A glutamate on a helix of the target, a bacterial HEPN domain-containing protein, stands out at this site: a histidine, a leucine and an arginine of the starting 92-residue minibinder all converge on it.

Target sequence: MNQEAAELWGRAIQAFHTAKQIAETDPDAAAGRAYYAAFYAVSAFFALQGQTFSRHSALEIAISRDLVKAGHWPTELGKTYSFLLELRSTGDYGGAIHVSRDDAAKAVTGARQILEAVSKSNPKQFPLPSDKG

Starting binder: SLFEELREIVKEIEESGGNAEKMFKLMKKLAEKYDGEELVEKLKEYLNEDHMELVKYYGPVIFEAGDDIEDDEDIYAAYFIYFLLKRIVRQQ

Predicted complex (target, then binder):
Amino acid sequence: MNQEAAELWGRAIQAFHTAKQIAETDPDAAAGRAYYAAFYAVSAFFALQGQTFSRHSALEIAISRDLVKAGHWPTELGKTYSFLLELRSTGDYGGAIHVSRDDAAKAVTGARQILEAVSKSNPKQFPLPSDKG
Amino acid sequence: SLFEELREIVKEIEESGGNAEKMFKLMKKLAEKYDGEELVEKLKEYLNEDHMELVKYYGPVIFEAGDDIEDDEDIYAAYFIYFLLKRIVRQQ
Repeated sequence: MNQEAAELWGRAIQAFHTAKQIAETDPDAAAGRAYYAAFYAVSAFFALQGQTFSRHSALEIAISRDLVKAGHWPTELGKTYSFLLELRSTGDYGGAIHVSRDDAAKAVTGARQILEAVSKSNPKQFPLPSDKG
Repeated sequence: SLFEELREIVKEIEESGGNAEKMFKLMKKLAEKYDGEELVEKLKEYLNEDHMELVKYYGPVIFEAGDDIEDDEDIYAAYFIYFLLKRIVRQQ
């Protein structure tokens, strides 16, 4: 087990849980947490391979080059990550423009899909928690 | 104006249901009219440092590609630019 990857994965799960809990009451914040769930999950994936990133743009370029172009991700997952990235920008910096409850729900679904994809790559390192709690 | 043109492009892509071929062709059409550096300068107040780096990376994918989609990165670049433009248009 890789300790850095495990810590990042734990952060991804916690962020996803928060996004799901607040999606209806605080859609702007939920969009941010959904994005960070995806960010931490993919960061955990690359950390297992010995790669770390100091900037969001560096991770985005790695997704484009090493997951989408390389054929490991269908373009739909790339589209989902781009959606989350820009939706977070709306929630954090949109001024009078706010994330809708519908878009927050889509963000939570998108984050789940990305977590599932990372988990499938190495289920032992990236276990999905039970939803029974 | 540039923003009216961007609004129409976003609308056409939305009406196509996010069709990747339509999206890519509309981005190429925009690239034929505007230099990439000119577009960045006109839109810079809506771009943070991460956006600037990403636009610099995806610009050649869109501006230097041929007329047709060649690989999945072309599609991904088009989605990135589309969601960015959609946000910018909404903030007008």

That residue is target Glu86. Binder helix 4 lies along the target from Arg55 to Ser64, while helix 5 covers a surface running from Val68 and Lys69 to Ser89. All structures and changes in binding described here are computed, not measured. Each mutant is made from, and compared with, the best design so far, called the baseline.

## Mutant 1: positions 58, 73 and 76

Compared with the baseline, the binder carrying Tyr58→Gln + Glu73→Gln + Tyr76→Leu shows a large loss of predicted affinity. In the starting design, both tyrosines rest against target Glu60 and Ser64, Tyr76 hydrogen-bonds to Glu60, and Glu73 forms a salt bridge with target Lys69. The mutant gives up the rings and the charge together and cannot be placed reliably, so no single cause can be assigned.

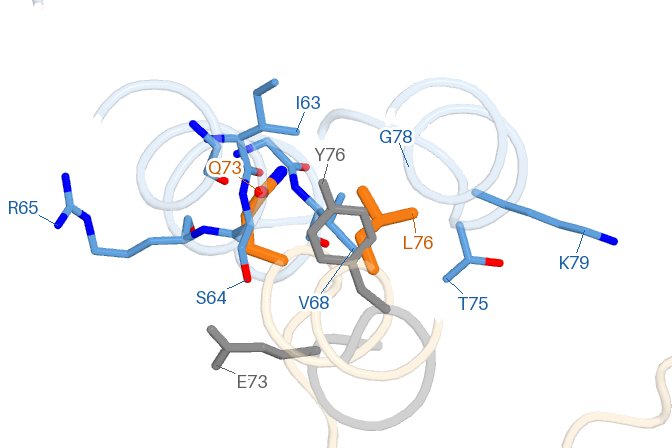
Tyr76→Leu and Glu73→Gln overlaid on the earlier pose near target Glu60, Ser64 and Val68, with old side chains gray, new ones orange and target residues blue. Here and below, any dashes link polar atoms that lie close in one sampled model; some don't hold up in repeat predictions, and the text doesn't count them.

## Mutant 2: positions 76 and 80

The thing to know about Tyr76→His + Phe80→Tyr is that it weakens the predicted interaction. It shortens the side chain that reaches target Glu60 and adds a hydroxyl to the ring lying on target Leu85. The mutant's pose is too uncertain to show what either new residue does.

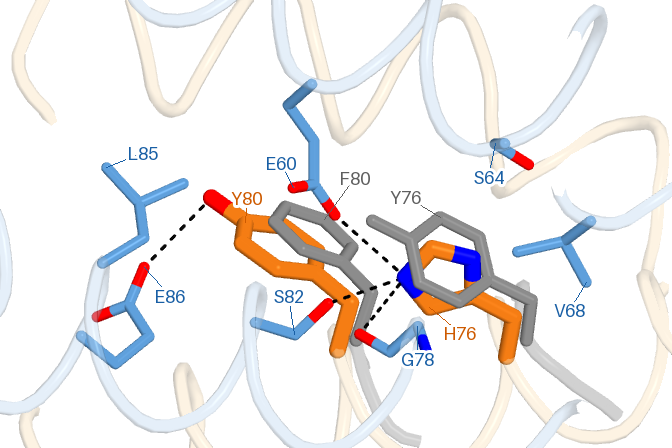
Tyr76→His and Phe80→Tyr near target Glu60, Ser82 and Leu85.

## Mutant 3: positions 73 and 76

The effect of Glu73→Ala + Tyr76→His on predicted binding is a large improvement. Ala73 still touches target Lys69, though the salt bridge and a hydrogen bond to target Ser64 are gone. His76 keeps the bond to target Glu60 and adds bonds to Ser82 and the Gly78 backbone, while binder Gln91 gains one to the backbone of target Tyr93.

A compact ring that can both donate and accept hydrogen bonds may suit this polar spot, but neither mutation is tested alone. Both enter the baseline.

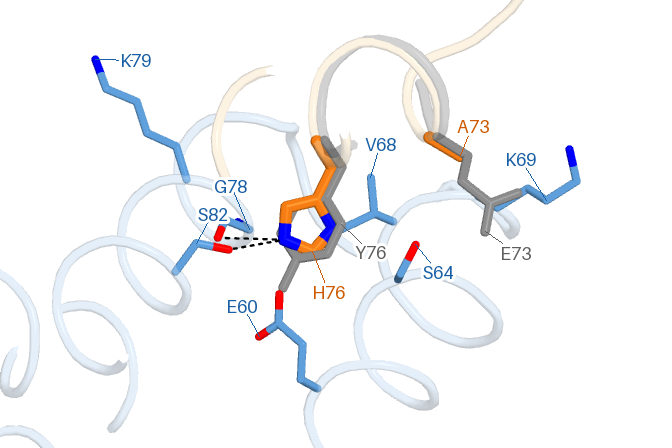
Tyr76→His and Glu73→Ala near target Glu60, Lys69, Gly78 and Ser82.

## Mutant 4: position 84

Relative to the baseline, the Leu84→Ala binder shows a loss of predicted affinity. Leucine and alanine both only graze target Glu86, so the local contact explains little. Elsewhere, binder Gln91 loses its bond to target Tyr93, while binder Asp72 and Tyr79 pick up contacts with target Thr75.

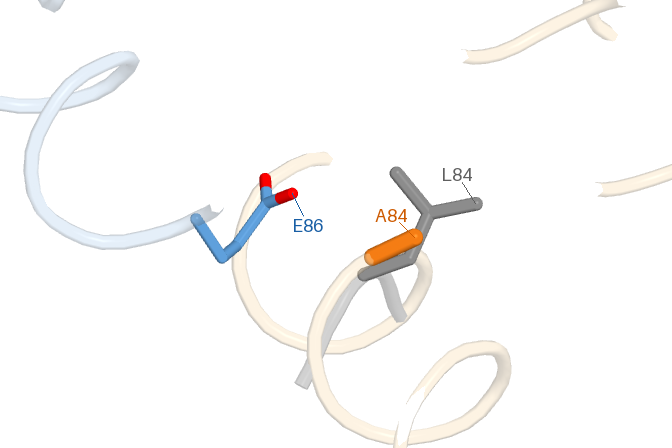
Leu84→Ala beside target Glu86.

## Mutant 5: position 80

On its own, Phe80→Tyr is predicted to weaken the interaction. Either ring lies on target Ser82 and Leu85, and the added hydroxyl finds no partner on the target. Binder Tyr58 gains a bond to the target Glu60 backbone, but His51 loses its bond to target Glu86, and His76 those to target Gly78 and Ser82. The hydroxyl may be unsettling its polar neighbours.

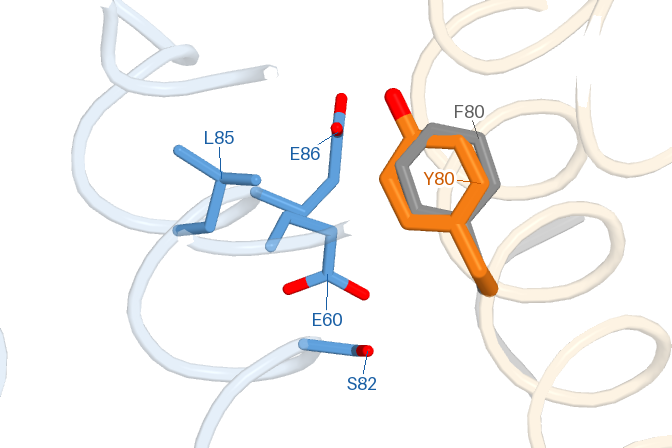
Phe80→Tyr among target Glu60, Ser82, Leu85 and Glu86.

## Mutant 6: positions 54, 57 and 79

The effect of Leu54→Lys + Tyr57→Trp + Tyr79→Gln is a large reduction in computed binding. In the baseline, Leu54 and Tyr57 cover target Ile61, and Tyr79 lies along target Lys79. No dependable pose emerges for the mutant. A charge beside the hydrophobic Ile61 is a plausible problem, though the other mutations could matter as much.

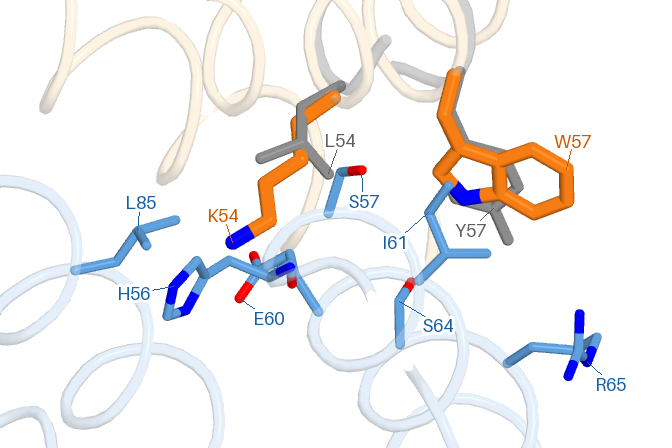
Leu54→Lys and Tyr57→Trp overlaid on the earlier pose near target Ser57, Glu60 and Ile61.

## Mutant 7: position 18

Against the baseline, the binder carrying Gly18→Glu shows a large gain in predicted affinity. This loop glycine has no lasting contact with the target, whereas glutamate lies against target Lys79 and forms a salt bridge with it. The new charge pair probably accounts for the gain, which comes even though binder His76 loses its bonds to target Gly78 and Ser82. Glu18 is carried forward.

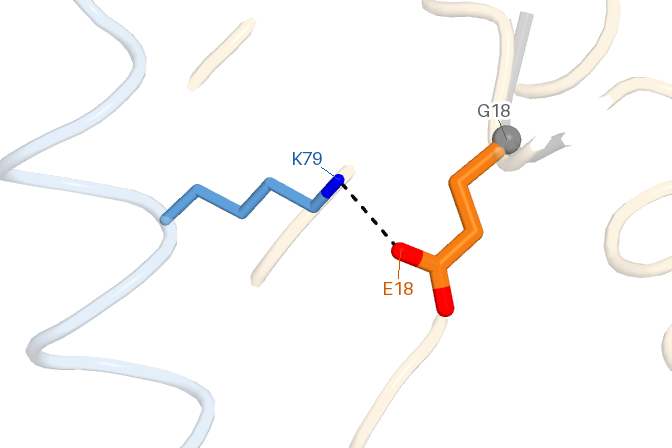
Gly18→Glu beside target Lys79.

## Mutant 8: positions 54, 58 and 83

The point about Leu54→Val + Tyr58→Gln + Phe83→Gln is that it greatly weakens the modelled interaction. Leu54 and Tyr58 cover the target helix around Glu60, and binder Phe83 sits among target Lys79, Ser82, Phe83 and Glu86. Smaller or more polar replacements probably strip packing from both binder helices, but there is no trustworthy pose to confirm this.

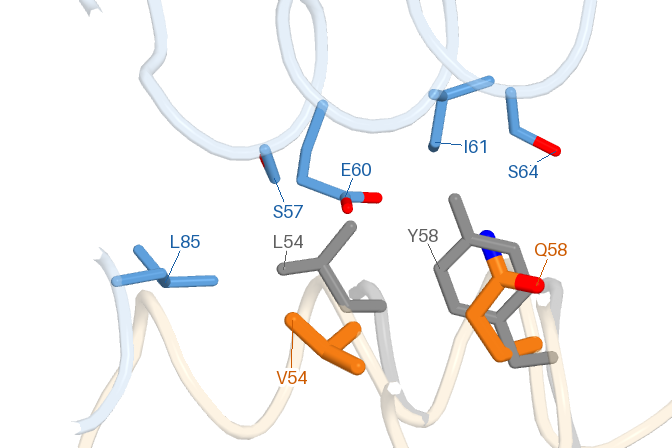
Tyr58→Gln and Leu54→Val overlaid on the earlier pose near target Ser57, Glu60, Ile61 and Ser64.

## Mutant 9: position 53

Judged against the baseline, the effect of Glu53→Trp is a large drop in predicted binding. Glu53 makes a salt bridge with target Arg55 and a hydrogen bond to target Ser57. Tryptophan merely brushes both, suggesting that bulk cannot stand in for the carboxylate here.

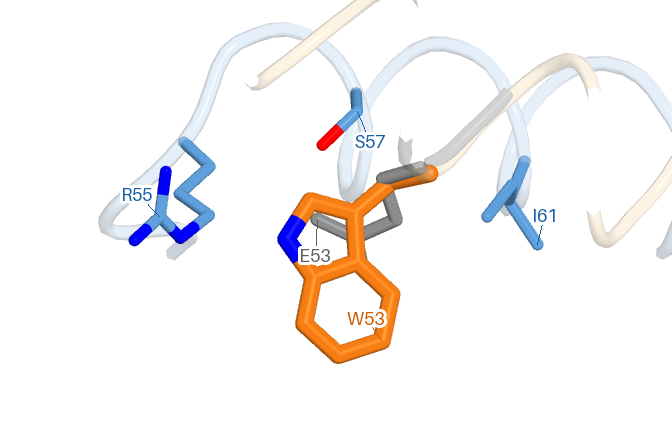
Glu53→Trp near target Arg55, Ser57 and Ile61.

## Mutant 10: positions 51, 72 and 80

The binder carrying His51→Gln + Asp72→Pro + Phe80→Tyr shows about the same predicted affinity as the baseline. Position 51 switches its hydrogen bond from target Glu86 to Ser89, and Tyr80 now bonds to Glu86. Pro72 touches target Val68, where aspartate touched Thr75. Gains and losses may cancel, and the baseline is unchanged.

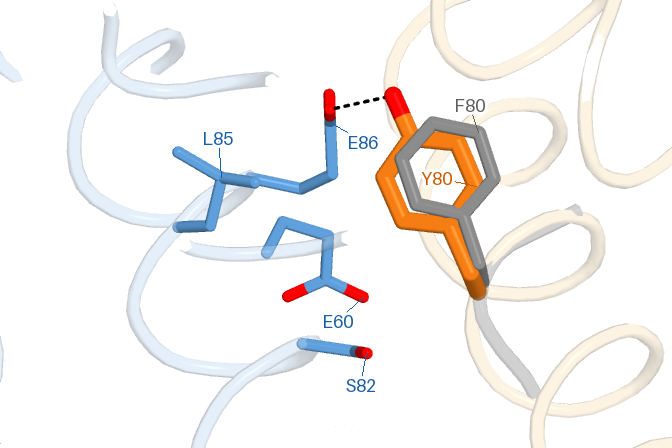
Phe80→Tyr with target Glu60, Ser82, Leu85 and Glu86.

## Mutant 11: position 52

The thing to note about Met52→Lys is that it weakens the predicted interaction. Neither side chain at this helix 4 position stays in touch with the target, so the contacts do not explain the result.

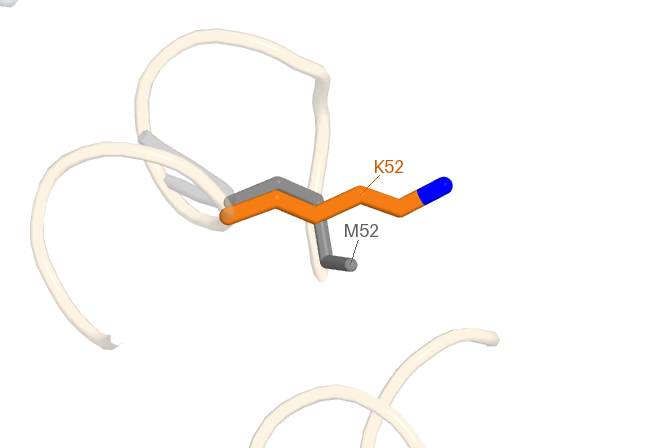
Met52→Lys, with no target residue near enough to draw.

## Mutant 12: position 84

The effect of Leu84→Ala, now on the baseline containing Glu18, is a reduction in predicted binding. Here leucine rests against target Glu86, which alanine hardly reaches. Contact with target Leu85 also passes from binder Phe80 to His51. Together with mutant 4, this suggests that the leucine's bulk is useful, perhaps partly in positioning its neighbours.

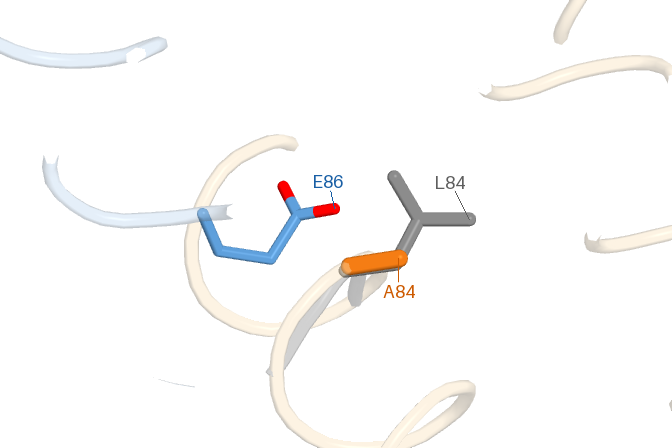
Leu84→Ala next to target Glu86.

## Mutant 13: position 84

Compared with the baseline, the Leu84→Lys binder shows a large loss of predicted affinity. Lysine might seem a natural partner for target Glu86, yet the mutant settles into no reliable pose. As with alanine, the likely cost is losing a bulky nonpolar side chain, possibly made worse here by burying a charge.

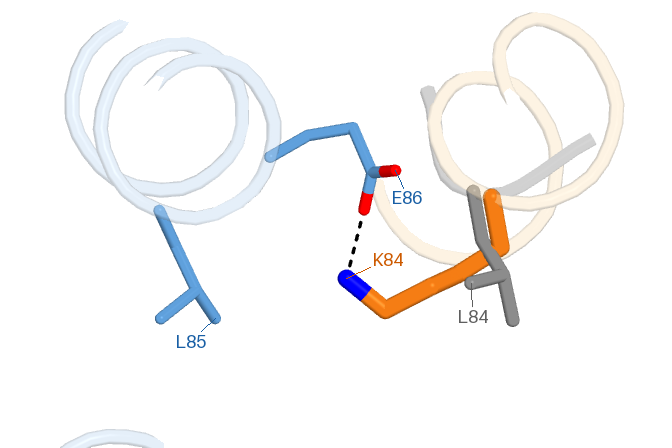
Leu84→Lys near target Leu85 and Glu86.

## Mutant 14: positions 72 and 80

Asp72→Pro + Phe80→Tyr is expected to weaken the interaction. Pro72 again trades target Thr75 for Val68, and Tyr80 bonds to target Glu86. However, binder His51 loses its own bond to Glu86, and Glu18 no longer lies closely against target Lys79. Mutant 10 differs only in having Gln51 and fares better, so glutamine appears to be the better companion for Tyr80.

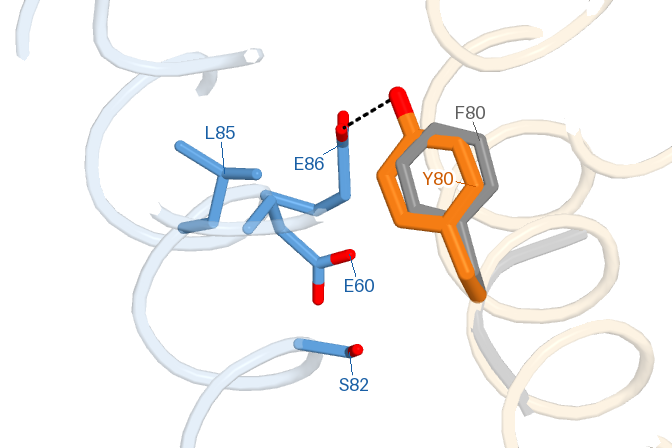
Phe80→Tyr near target Ser82, Leu85 and Glu86.

## Mutant 15: positions 23, 51 and 80

The effect of Met23→Ala + His51→Gln + Phe80→Tyr on predicted binding is an improvement. Gln51 hydrogen-bonds to target Ser89 as well as Glu86. The ring at position 80 shifts from target Leu85 to Ser82 and Glu86, and also bonds to Glu86.

Flexible glutamine may share that glutamate with tyrosine more easily than histidine can. Position 23, in helix 2, has no steady contact with the target before or after, and its contribution is not isolated. All three mutations join the baseline.

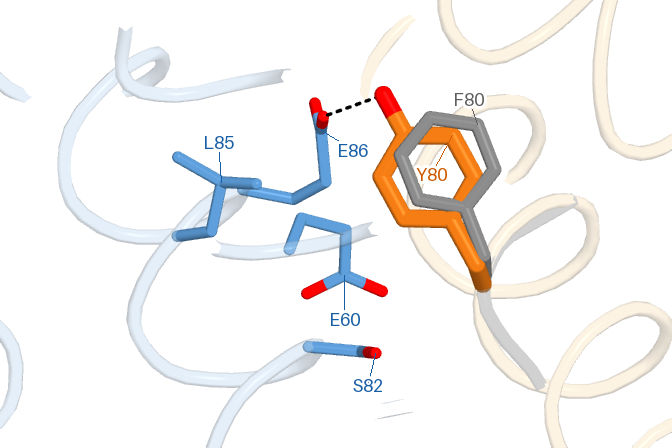
Phe80→Tyr beside target Glu60, Ser82, Leu85 and Glu86.

## Mutant 16: positions 76 and 80

Relative to the baseline, the binder carrying His76→Leu + Tyr80→Phe shows a loss of computed affinity. Leu76 still lies against target Ser64 and Gly78 but cannot hydrogen-bond to Glu60. Phe80 lacks the bond to target Glu86 and only skims the surface. Binder Tyr58 also loses its bond to the Glu60 backbone, and Ala73 its contact with target Lys69. The missing polar groups are a likely cause, though their shares cannot be separated.

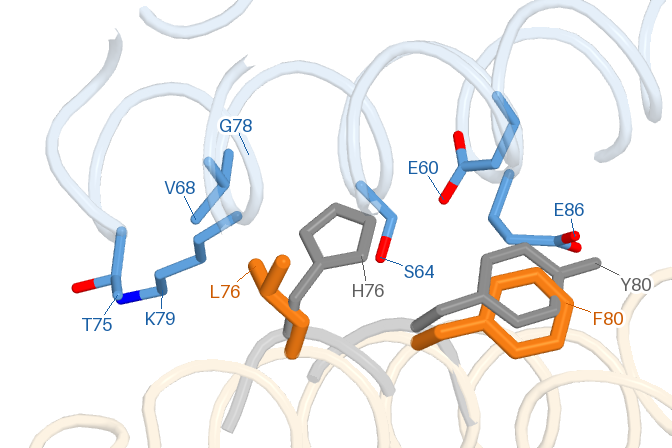
His76→Leu and Tyr80→Phe near target Glu60, Ser64, Gly78 and Glu86.

## Mutant 17: position 91

The thing to know about Gln91→Met is that it leaves the predicted interaction essentially alone. Both side chains make only glancing contact with target Tyr93 and Gly94, consistent with a tolerant position at the rim. The baseline keeps Gln91.

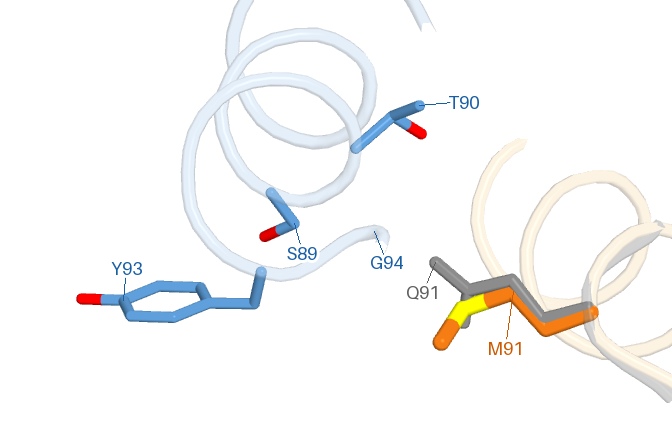
Gln91→Met near target Ser89, Thr90, Tyr93 and Gly94.

## The final design and the target's preferences

The best design is mutant 15, predicted to bind far better than the start. In all, it carries Gly18→Glu + Met23→Ala + His51→Gln + Glu73→Ala + Tyr76→His + Phe80→Tyr.

Final binder: SLFEELREIVKEIEESGENAEKAFKLMKKLAEKYDGEELVEKLKEYLNEDQMELVKYYGPVIFEAGDDIEDDADIHAAYYIYFLLKRIVRQQ

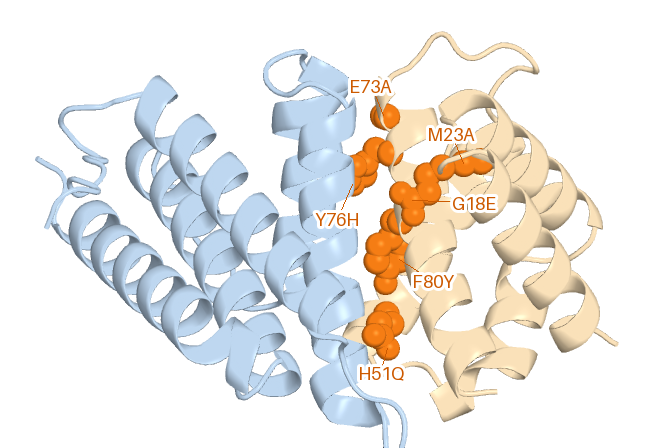
The final complex, with the target pale blue, the binder pale orange and side chains that differ from the start as orange spheres.

The predictions favor acidic binder residues facing target Arg55 and Lys79. Glu53 and Glu18 fill these roles, and each is supported by a single mutation. The salt bridge from position 73 appears dispensable, at least when Ala73 comes with His76.

Around the target's glutamates, the predictions favor hydrogen-bond donors: binder Tyr58 and His76 at Glu60, and Gln51 together with Tyr80 at Glu86, where binder Arg87 also forms a salt bridge. Packing comes from nonpolar and aromatic side chains, with Leu54 and Tyr57 over target Ile61, Tyr79 and Phe83 along target Lys79, and Leu84 beside Glu86. Of these packing residues, only Leu84 is tested alone.

The changes to avoid, on these predictions, are alanine or lysine at position 84, tryptophan at 53, lysine at 52, Tyr80 while His51 remains, and replacing several packing residues at once with smaller or more polar ones.